Designing an antibody against a Veillonella DUF2922 protein

An arginine sits in a highly charged loop of the target, a DUF2922 domain-containing protein from an unclassified Veillonella, and both chains of the starting antibody Fv reach it. Around it lie aspartates, lysines and more arginines, with a largely hydrophobic strand nearby. Every structure here is modelled and every binding outcome is a prediction drawn from those models, with nothing measured.

Target sequence: MAASTVVKKELHLVFTDTSKEEVNIVVAFPKEGVTKTEIDTVGQLMVEKDVLRGRKDQRLTNFQHGALVTTESTVVE

Starting antibody: VH: EVQLVESGGGLVQPGGSLRLSCAASGFDLSIFYIHWVRQAPGKGLEWVGWISTFFGDTDYADSVKGRFTISADTSKNTAYLQMNSLRAEDTAVYYCARRQPGFSYWGQGTLVTVSS VL: DIQMTQSPSSLSASVGDRVTITCRASQDIDFELAWYQQKPGKAPKLLIYSYKNLYSGVPSRFSGSGSGTDFTLTISSLQPEDFATYYCQQDLESPRTFGQGTKVEIK

A model of the two together, with the target as the first chain:
Amino acid sequence: MAASTVVKKELHLVFTDTSKEEVNIVVAFPKEGVTKTEIDTVGQLMVEKDVLRGRKDQRLTNFQHGALVTTESTVVE
Amino acid sequence: EVQLVESGGGLVQPGGSLRLSCAASGFDLSIFYIHWVRQAPGKGLEWVGWISTFFGDTDYADSVKGRFTISADTSKNTAYLQMNSLRAEDTAVYYCARRQPGFSYWGQGTLVTVSS
Amino acid sequence: DIQMTQSPSSLSASVGDRVTITCRASQDIDFELAWYQQKPGKAPKLLIYSYKNLYSGVPSRFSGSGSGTDFTLTISSLQPEDFATYYCQQDLESPRTFGQGTKVEIK
């Protein structure tokens, strides 16, 4: 490795709660090749099953989308 | 497999302090709320409070607010209940619990006895 | 706070009986109602979530019904292992609140 680069990959699941505020839930990046359909299915299921709660223990009401976020940090010389 | 294990219960005098632990395994504490629920001997269930390390927030039942503090150490996947200014009415088995769905996961509980 | 009122506080029944337990919320909780079974010395065990959905591994003799403020747990044919205390719980908002419990005794 020639460069000192730190790469962080995250899946952000974006919901709305009962207050209509956006709720961004960050999970470790899933397996390579995860599809939009798989992500949407999980997000929608989380709302239907009331698996996670938003701020102040509020119910999540809608799944908006998933976002793949990659963060790179390189040492500056 | 999801497991929750409470520890740290015991006998304490009124006005004293005690810290309970809730060691979690099989899931990431940084995502899920952890709730504390207690049950006085021969009595029903009473919700005590919750923590979300993800949102950086806690909430408490009025009966314990100002005396109890819930915290967590995500590197140890463990939540804590710090109980201060304990009273006889705080005598109970203390459970930690998690949703998916409802309170589907409970620890076995740890007994706290507050008496002179 | 949402108060949960269970009825009856206790009952005695025979193996094979149909048992019903009712739960009333002080305000509309939509469908966010759970039922738990607790045996002496054990943690509560989830039976029903979202008022009617049977949790994994729970026998089909258990069922839930209702909506809004009035909910019912039914055991269609009571078995010896069903003696326990049963709690309803609103799962809509904090503070989470429980009914006072119904003790079911087997004769």
């Amino acid at each position: 490795m020639a460069a000192s680069t730190v790469v962080k990959k995250e899946l952000h699941l974006v919901f709305t709660d009962t207050s209509k505020e956006e709720v961004n839930i960050v999970v470790a990046f899933p397996k390579e090749g995860v599809t939009k359909t798989e992500i949407d299915t999980v997000g929608q299921l989380m709302v239907e099953k009331d698996v996670l709660r938003g701020r102040k223990d509020q119910r999540l009401t809608n799944f908006q989308h998933g976002a793949l976020v990659t963060t790179e940090s390189t040492v500056v010389e | 497999e999801v497991q929750l294990v409470e520890s740290g219960g015991g006998l304490v005098q009124p006005g004293g302090s005690l810290r309970l632990s809730c060691a979690a395994s099989g899931f990431d504490l940084s995502i899920f709320y952890i709730h504390w629920v207690r049950q006085a001997p021969g009595k029903g269930l009473e919700w005590v409070g919750w923590i979300s390390t993800f949102f950086g927030d806690t909430d408490y039942a009025d009966s314990v607010k100002g005396r109890f503090t819930i915290s967590a150490d995500t590197s140890k996947n463990t939540a804590y209940l710090q109980m201060n200014s304990l009273r006889a009415e705080d005598t109970a088995v203390y459970y930690c619990a998690r949703r998916q769905p409802g309170f589907s996961y409970w620890g076995q509980g740890t007994l706290v006895t507050v008496s002179s | 706070d949402i108060q949960m009122t269970q009825s009856p506080s206790s009952l005695s029944a025979s193996v094979g009986d149909r048992v019903t337990i009712t739960c009333r919320a002080s305000q509309d909780i939509d469908f966010e109602l759970a039922w738990y079974q607790q045996k002496p010395g054990k943690a509560p065990k989830l039976l029903i979530y979202s008022y009617k959905n049977l949790y994994s591994g729970v026998p089909s003799r258990f069922s839930g019904s209702g909506s809004g403020t009035d909910f019912t747990l039914t055991i269609s044919s009571l078995q010896p292992e069903d003696f326990a205390t049963y709690y309803c719980q609103q799962d809509l908002e904090s503070p989470r609140t429980f009914g006072q419990g119904t003790k079911v005794e087997i004769k």

Residues are numbered sequentially along each chain, without an antibody numbering scheme. Each design is made from the best one so far, called the parent, and compared with it.

1. Light-chain Asp91, in CDR-L3, hydrogen-bonds through its backbone to that arginine, target Arg53, and lies near the like charge of target Asp50. Does D91E weaken binding? No, predicted binding looks unaffected. Glu91 keeps both the bond and the acidic neighbour, as one might expect when the backbone and charge are unchanged. Heavy-chain Tyr33 shifts some of its contacts along the target loop, and the starting antibody remains the parent.

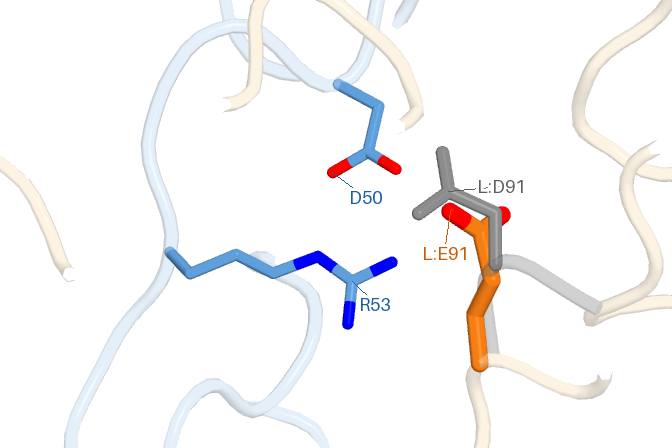
Light-chain D91E beside target Asp50 and Arg53, with the old side chain in gray, the new one in orange and target residues in blue. In every panel, a dashed line is a polar contact in that particular model; only those that persist from model to model count as bonds in the text.

2. Heavy-chain Gln100, in CDR-H3, rests against target Val51. If the Q100G variant were made, would it lose grip on the target? No, its grip is predicted to tighten greatly. Gly100 only grazes target Asp50 and Val51, but heavy-chain Pro101 now meets target Asp50 and light-chain Tyr49 reaches target Lys49. Among other shifts, heavy-chain Ile31 leaves target Leu52. Removing the side chain probably lets the surrounding residues settle closer to the target. Q100G is carried forward.

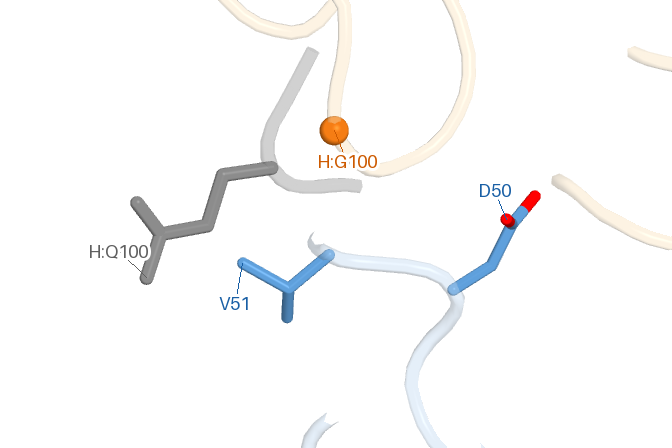
Heavy-chain Q100G with target Asp50 and Val51.

3. Further along CDR-H3, heavy-chain Gly102 just brushes target Asp50. Can you tell whether G102P damages the interface? It likely does not, as computed binding holds. Pro102 has no lasting contact with the target, while heavy-chain Arg99 gains a hydrogen bond to the backbone of target Asp50 and heavy-chain His35 loses one to target Asp57. The loop seems to accept a stiffer residue, with gains and losses that roughly cancel. The parent stays.

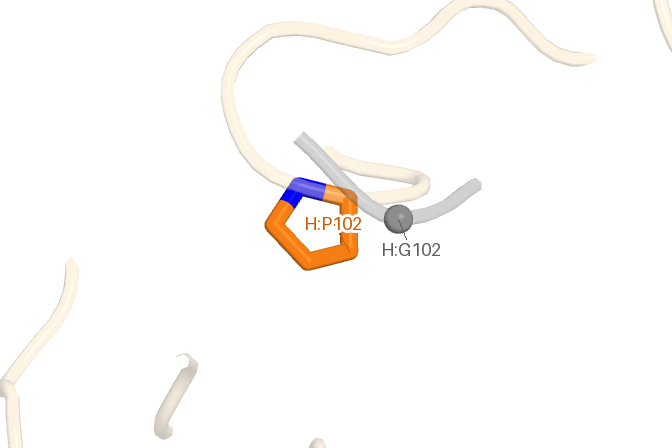
Heavy-chain G102P, with no target residue near enough to be drawn.

4. In this parent, heavy-chain Asp57 of CDR-H2 hydrogen-bonds to the backbone of target Lys56. Would you agree that D57E makes a better binder? The prediction disagrees: it is about equal. The longer Glu57 keeps the bond, lies against target Arg55 and forms a salt bridge with it. An added ion pair may bring little once the cost of shedding water and fixing flexible side chains is paid. The swap is left behind.

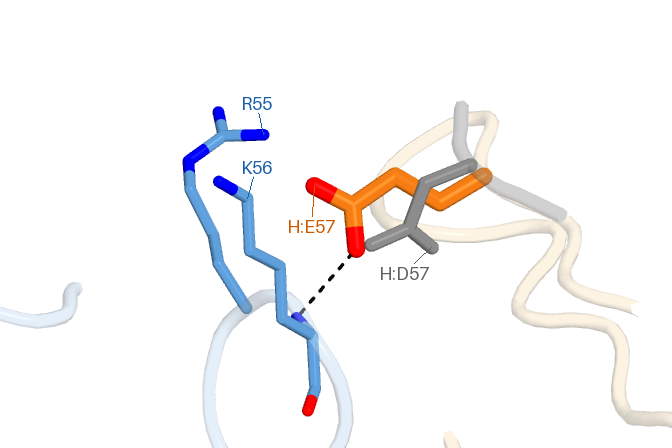
Heavy-chain D57E with target Arg55 and Lys56.

5. The same heavy-chain Asp57, bonded to the backbone of target Lys56, can instead become a neutral threonine. Would D57T help or hurt the interaction? Neither, really, in the model. Thr57 makes no steady contact with the target, which suggests that the aspartate's bond and charge contribute little. The parent is unchanged.

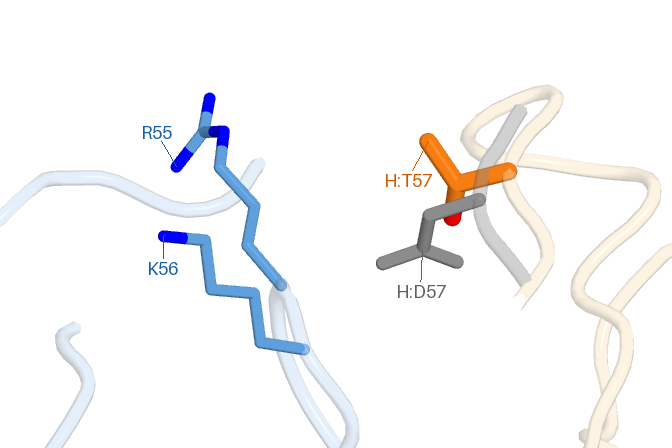
Heavy-chain D57T with target Arg55 and Lys56.

6. Light-chain Glu32, in CDR-L1, forms salt bridges with target Arg53 and Arg59 and lies close to target Asp50. Does E32Y weaken binding? No, it is predicted to strengthen it. Tyr32 gives up the salt bridges and lies against target Asp50 and Arg59. Across the interface, heavy-chain Ile31 and Phe54 pick up target Val27 and Val26 respectively, though some heavy-chain hydrogen bonds to the loop go. Relief of charge repulsion, together with the ring's broad surface, plausibly outweighs the lost ion pairs. The parent now carries heavy-chain Q100G and light-chain E32Y.

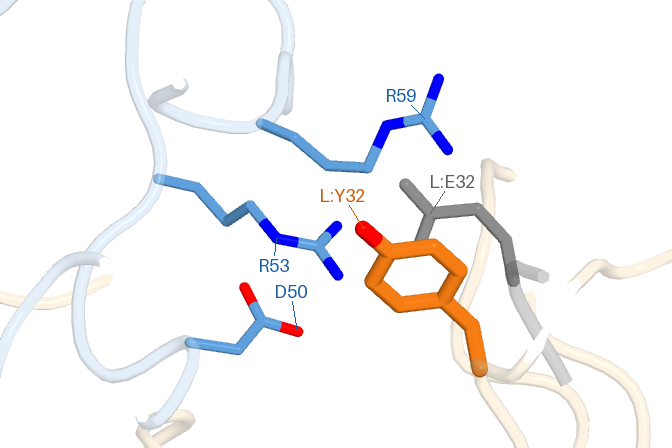
Light-chain E32Y with target Asp50, Arg53 and Arg59.

7. In the new parent, heavy-chain Asp57 leans on target Lys56 and forms a salt bridge with it. If D57E were made here, would the antibody lose grip? No, its modelled grip stays about the same. Glu57 touches target Arg55 and Lys56, replacing the salt bridge with a hydrogen bond to the lysine's backbone. These arrangements appear interchangeable, and the aspartate stays.

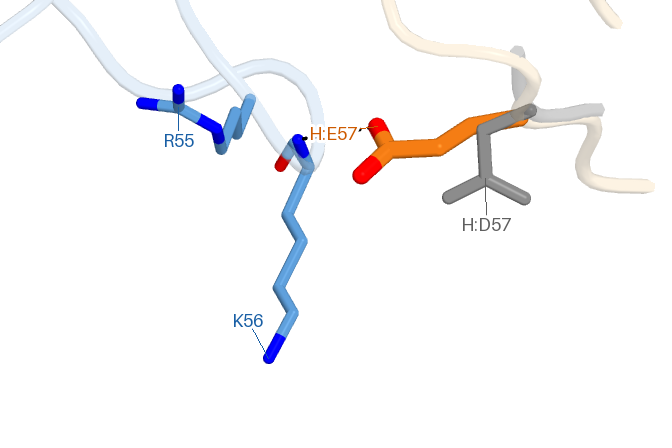
Heavy-chain D57E with target residues Arg55 and Lys56.

8. Light-chain Glu93, in CDR-L3, makes only glancing contact with target Asp57. Can you tell whether E93D damages the interface? Binding is expected to hold. Asp93 has its negative charge near that of target Asp57, but this seems to cost little, perhaps because the position is peripheral. The parent keeps Glu93.

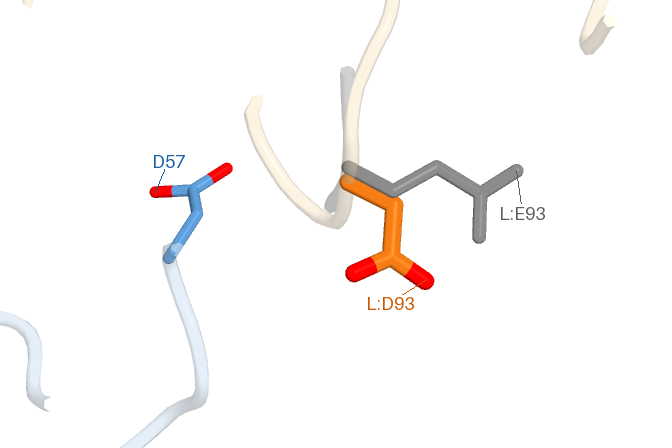
Light-chain E93D with target Asp57.

9. Next door, light-chain Leu92 lies against target Arg59. Suppose someone claims that L92E binds better: do you agree or disagree? Disagree, since the two are predicted to be about equal. Glu92 forms a salt bridge with target Arg59, and light-chain Asp91 gains one with target Arg53. The new charge pairing may only repay the loss of the leucine's packing. The swap is not kept.

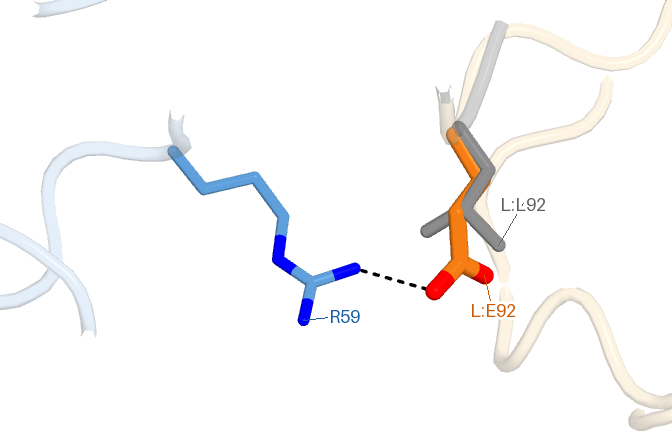
Light-chain L92E with target Arg59.

10. Heavy-chain Gly100 scarcely reaches target Asp50 and Val51. Would G100Y help or hurt the interaction? It hurts, according to the prediction. Tyr100 presses on target Val51, as the original glutamine does in the starting antibody. Hydrogen bonds appear elsewhere, but light-chain Tyr49 loses target Lys49 and heavy-chain Ile31 loses target Val27. A bulky residue here probably props the surfaces apart, making its own contact at the expense of others. Glycine stays.

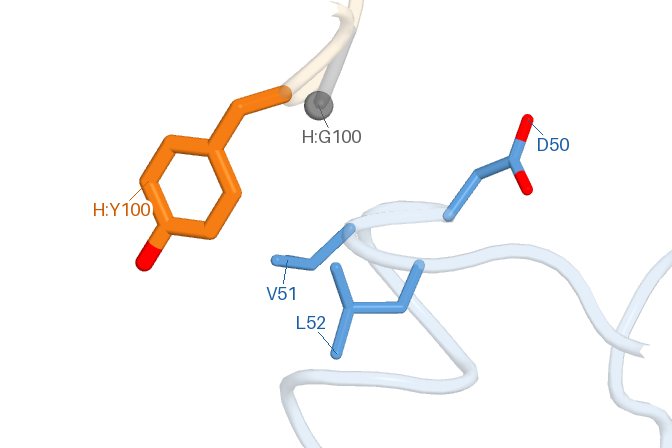
Heavy-chain G100Y with target Asp50, Val51 and Leu52.

11. Serine is another option for heavy-chain Gly100, with its faint contacts to target Asp50 and Val51. Does G100S weaken binding? No, computed binding looks unaffected. Ser100 only skims target Val51, and the other contacts are undisturbed. Set beside glutamine and tyrosine, this suggests that small size matters more here than glycine's unusual backbone freedom. The parent retains Gly100.

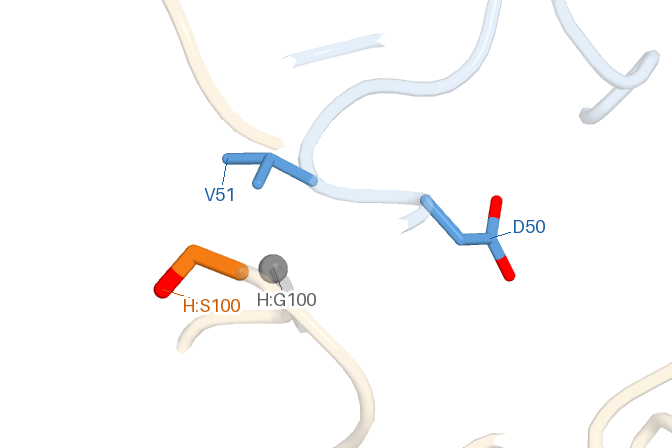
Heavy-chain G100S with target Asp50 and Val51.

12. Light-chain Glu93 still lies just within reach of target Asp57. If the E93S variant were made, would it lose grip? No, its grip is expected to stay much the same. Ser93 touches that aspartate just as lightly. Removing the negative charge brings no clear gain, so any repulsion from the glutamate is probably weak. The parent stands.

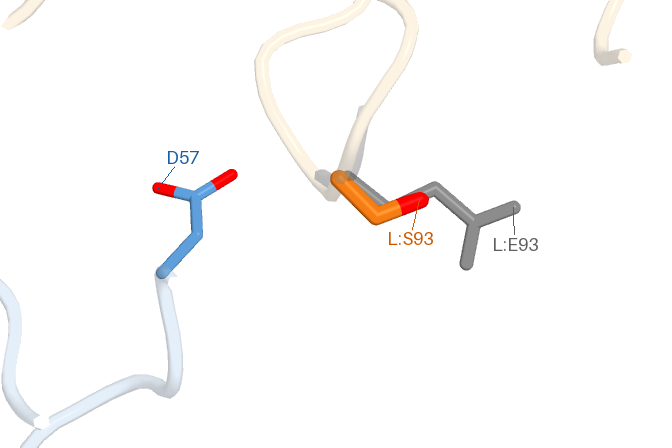
Light-chain E93S with target Asp57.

13. Heavy-chain Tyr33, in CDR-H1, sits against target Arg53 and Asp57 and hydrogen-bonds to the backbone of target Gly54, Lys56 and Asp57. Can you tell whether Y33I damages the interface? Yes, binding is predicted to suffer. Ile33 keeps only the packing against target Asp57. Among the changes elsewhere, light-chain Tyr32 and Tyr49 come away from target Asp50 and Lys49. Isoleucine has neither the ring's reach nor its hydroxyl, so it probably cannot hold the loop in the same way. Tyr33 is retained.

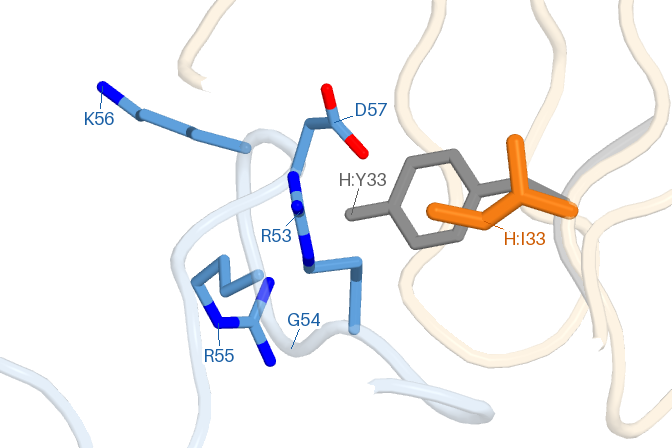
Heavy-chain Y33I with target Arg53, Gly54, Arg55, Lys56 and Asp57.

14. Light-chain E93G removes the side chain of Glu93, a residue that only grazes target Asp57. Would you agree that this makes a better binder? The model disagrees and puts it about level. Gly93 still brushes that aspartate. Light-chain Ser94 loses a hydrogen bond to target Asp57 and light-chain Tyr32 loses its packing against target Asp50, with no evident cost. Position 93 thus seems indifferent among the side chains tried, and the parent is unchanged.

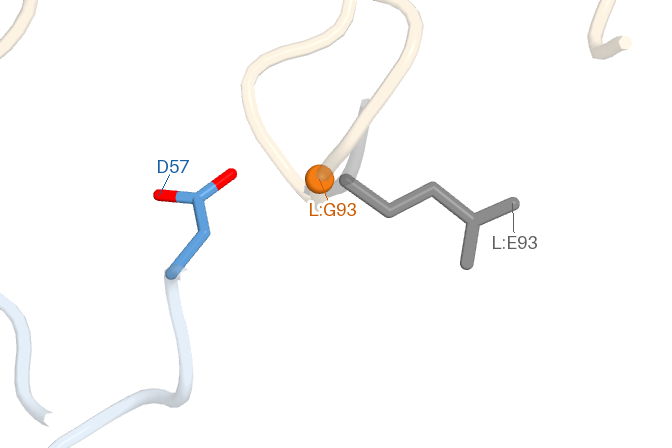
Light-chain E93G with target Asp57.

15. Heavy-chain Phe54, in CDR-H2, lies along the target strand at Asn24, Ile25 and Val26. Would F54Q help or hurt the interaction? It is predicted to help. Gln54 still rests on target Ile25 and Val26 and adds a hydrogen bond to the backbone of Val26. Heavy-chain Arg99 also gains one to the backbone of target Val51. Even a strand with hydrophobic side chains has polar backbone groups, and the likely advantage is that an amide can pair with them as a phenyl ring cannot. F54Q joins the parent.

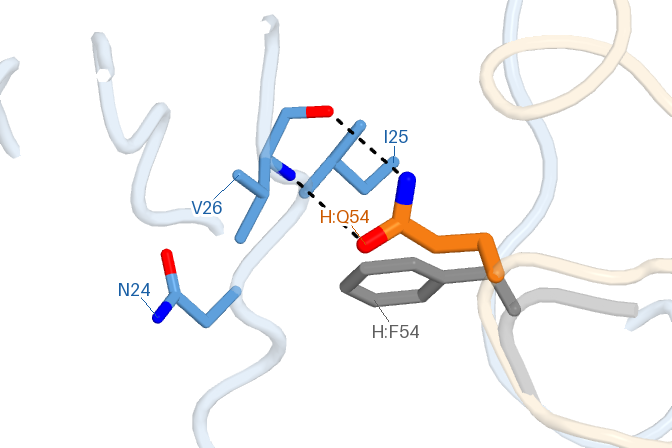
Heavy-chain F54Q with target Asn24, Ile25 and Val26.

16. The adjacent heavy-chain Phe55 spans target Val23 and Ile25 in the strand and target Gly54 and Arg55 in the loop. Does F55D weaken binding? Yes, in the prediction it does. Asp55 touches only target Arg55, with no salt bridge, and heavy-chain Arg99 loses its bond to the backbone of target Val51. A short, charged side chain probably cannot cover the hydrophobic patch that the ring occupies. The parent keeps Phe55.

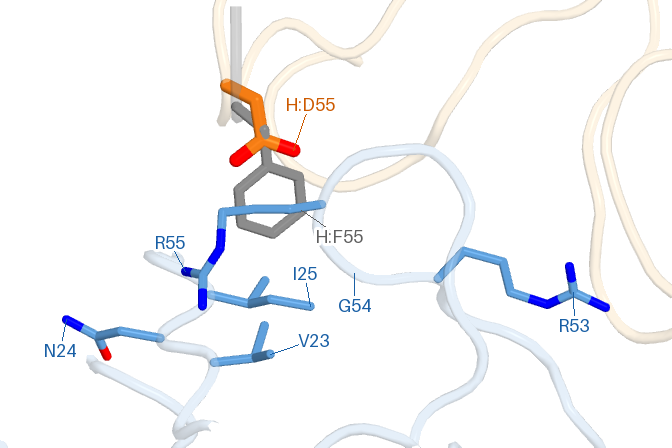
Heavy-chain F55D with target Val23, Asn24, Ile25, Arg53, Gly54 and Arg55.

17. Heavy-chain Tyr33 still lies against target Arg53 and Asp57 and bonds to the loop's backbone. If the Y33E variant were made, would it lose grip? Yes, its predicted grip loosens. Glu33 makes none of those contacts and, instead of pairing with a basic residue, ends up near the like charge of target Asp57. Since neutral isoleucine also fares worse, losing the ring and hydroxyl is probably the shared cause, with repulsion a possible extra cost here. The swap is dropped.

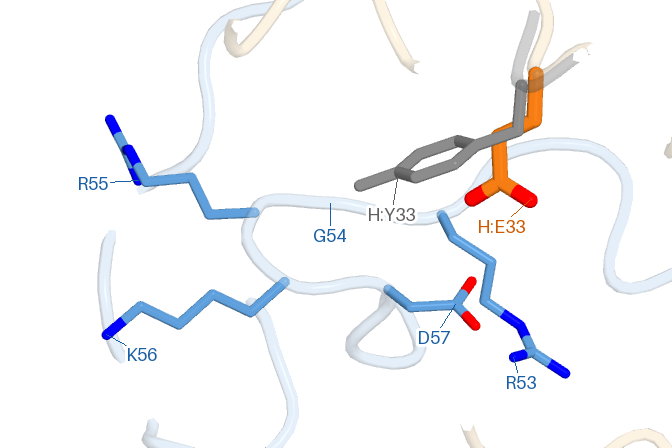
Heavy-chain Y33E with target Arg53, Gly54, Arg55, Lys56 and Asp57.

The best overall is design 15, which combines heavy-chain F54Q/Q100G with light-chain E32Y. It is predicted to bind far better than the starting antibody, and its interface is modelled with confidence.

Final antibody: VH: EVQLVESGGGLVQPGGSLRLSCAASGFDLSIFYIHWVRQAPGKGLEWVGWISTQFGDTDYADSVKGRFTISADTSKNTAYLQMNSLRAEDTAVYYCARRGPGFSYWGQGTLVTVSS VL: DIQMTQSPSSLSASVGDRVTITCRASQDIDFYLAWYQQKPGKAPKLLIYSYKNLYSGVPSRFSGSGSGTDFTLTISSLQPEDFATYYCQQDLESPRTFGQGTKVEIK

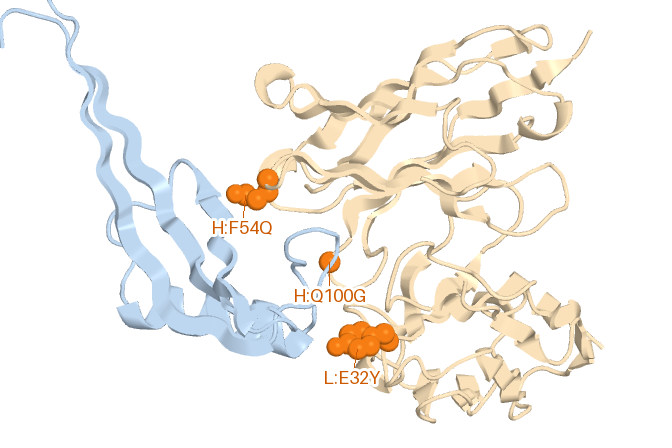
The whole final complex, with the target in pale blue, the antibody in pale orange and the side chains that differ from the start as orange spheres.

What does this target want from a binder? Despite its many charges, the predictions favor close packing and hydrogen bonds to its backbone. They favor tyrosine at heavy-chain 33 to hold the target loop from Arg53 to Asp57, and a large hydrophobic residue such as phenylalanine at heavy-chain 55 to span loop and strand. Glutamine suits heavy-chain 54, where it can bond to the backbone of target Val26. Heavy-chain 100 does best small, as glycine or serine, and light-chain 32 does better as tyrosine than as an acid beside target Asp50.

The modelled interface also includes heavy-chain Arg99 paired with target Asp50, light-chain Arg96 paired with target Asp57, heavy-chain Trp50 against target Lys56 and Asp57, and heavy-chain Phe32 against target Val51 and Leu52. No swap tests these residues, so their importance is inferred from contacts alone.

The predictions argue against bulk at heavy-chain 100, isoleucine or glutamate at heavy-chain 33, and aspartate at heavy-chain 55. Heavy-chain 57 and 102 and light-chain 91, 92 and 93 tolerate the swaps tried, but none of those brings a clear predicted gain, even when it adds a salt bridge.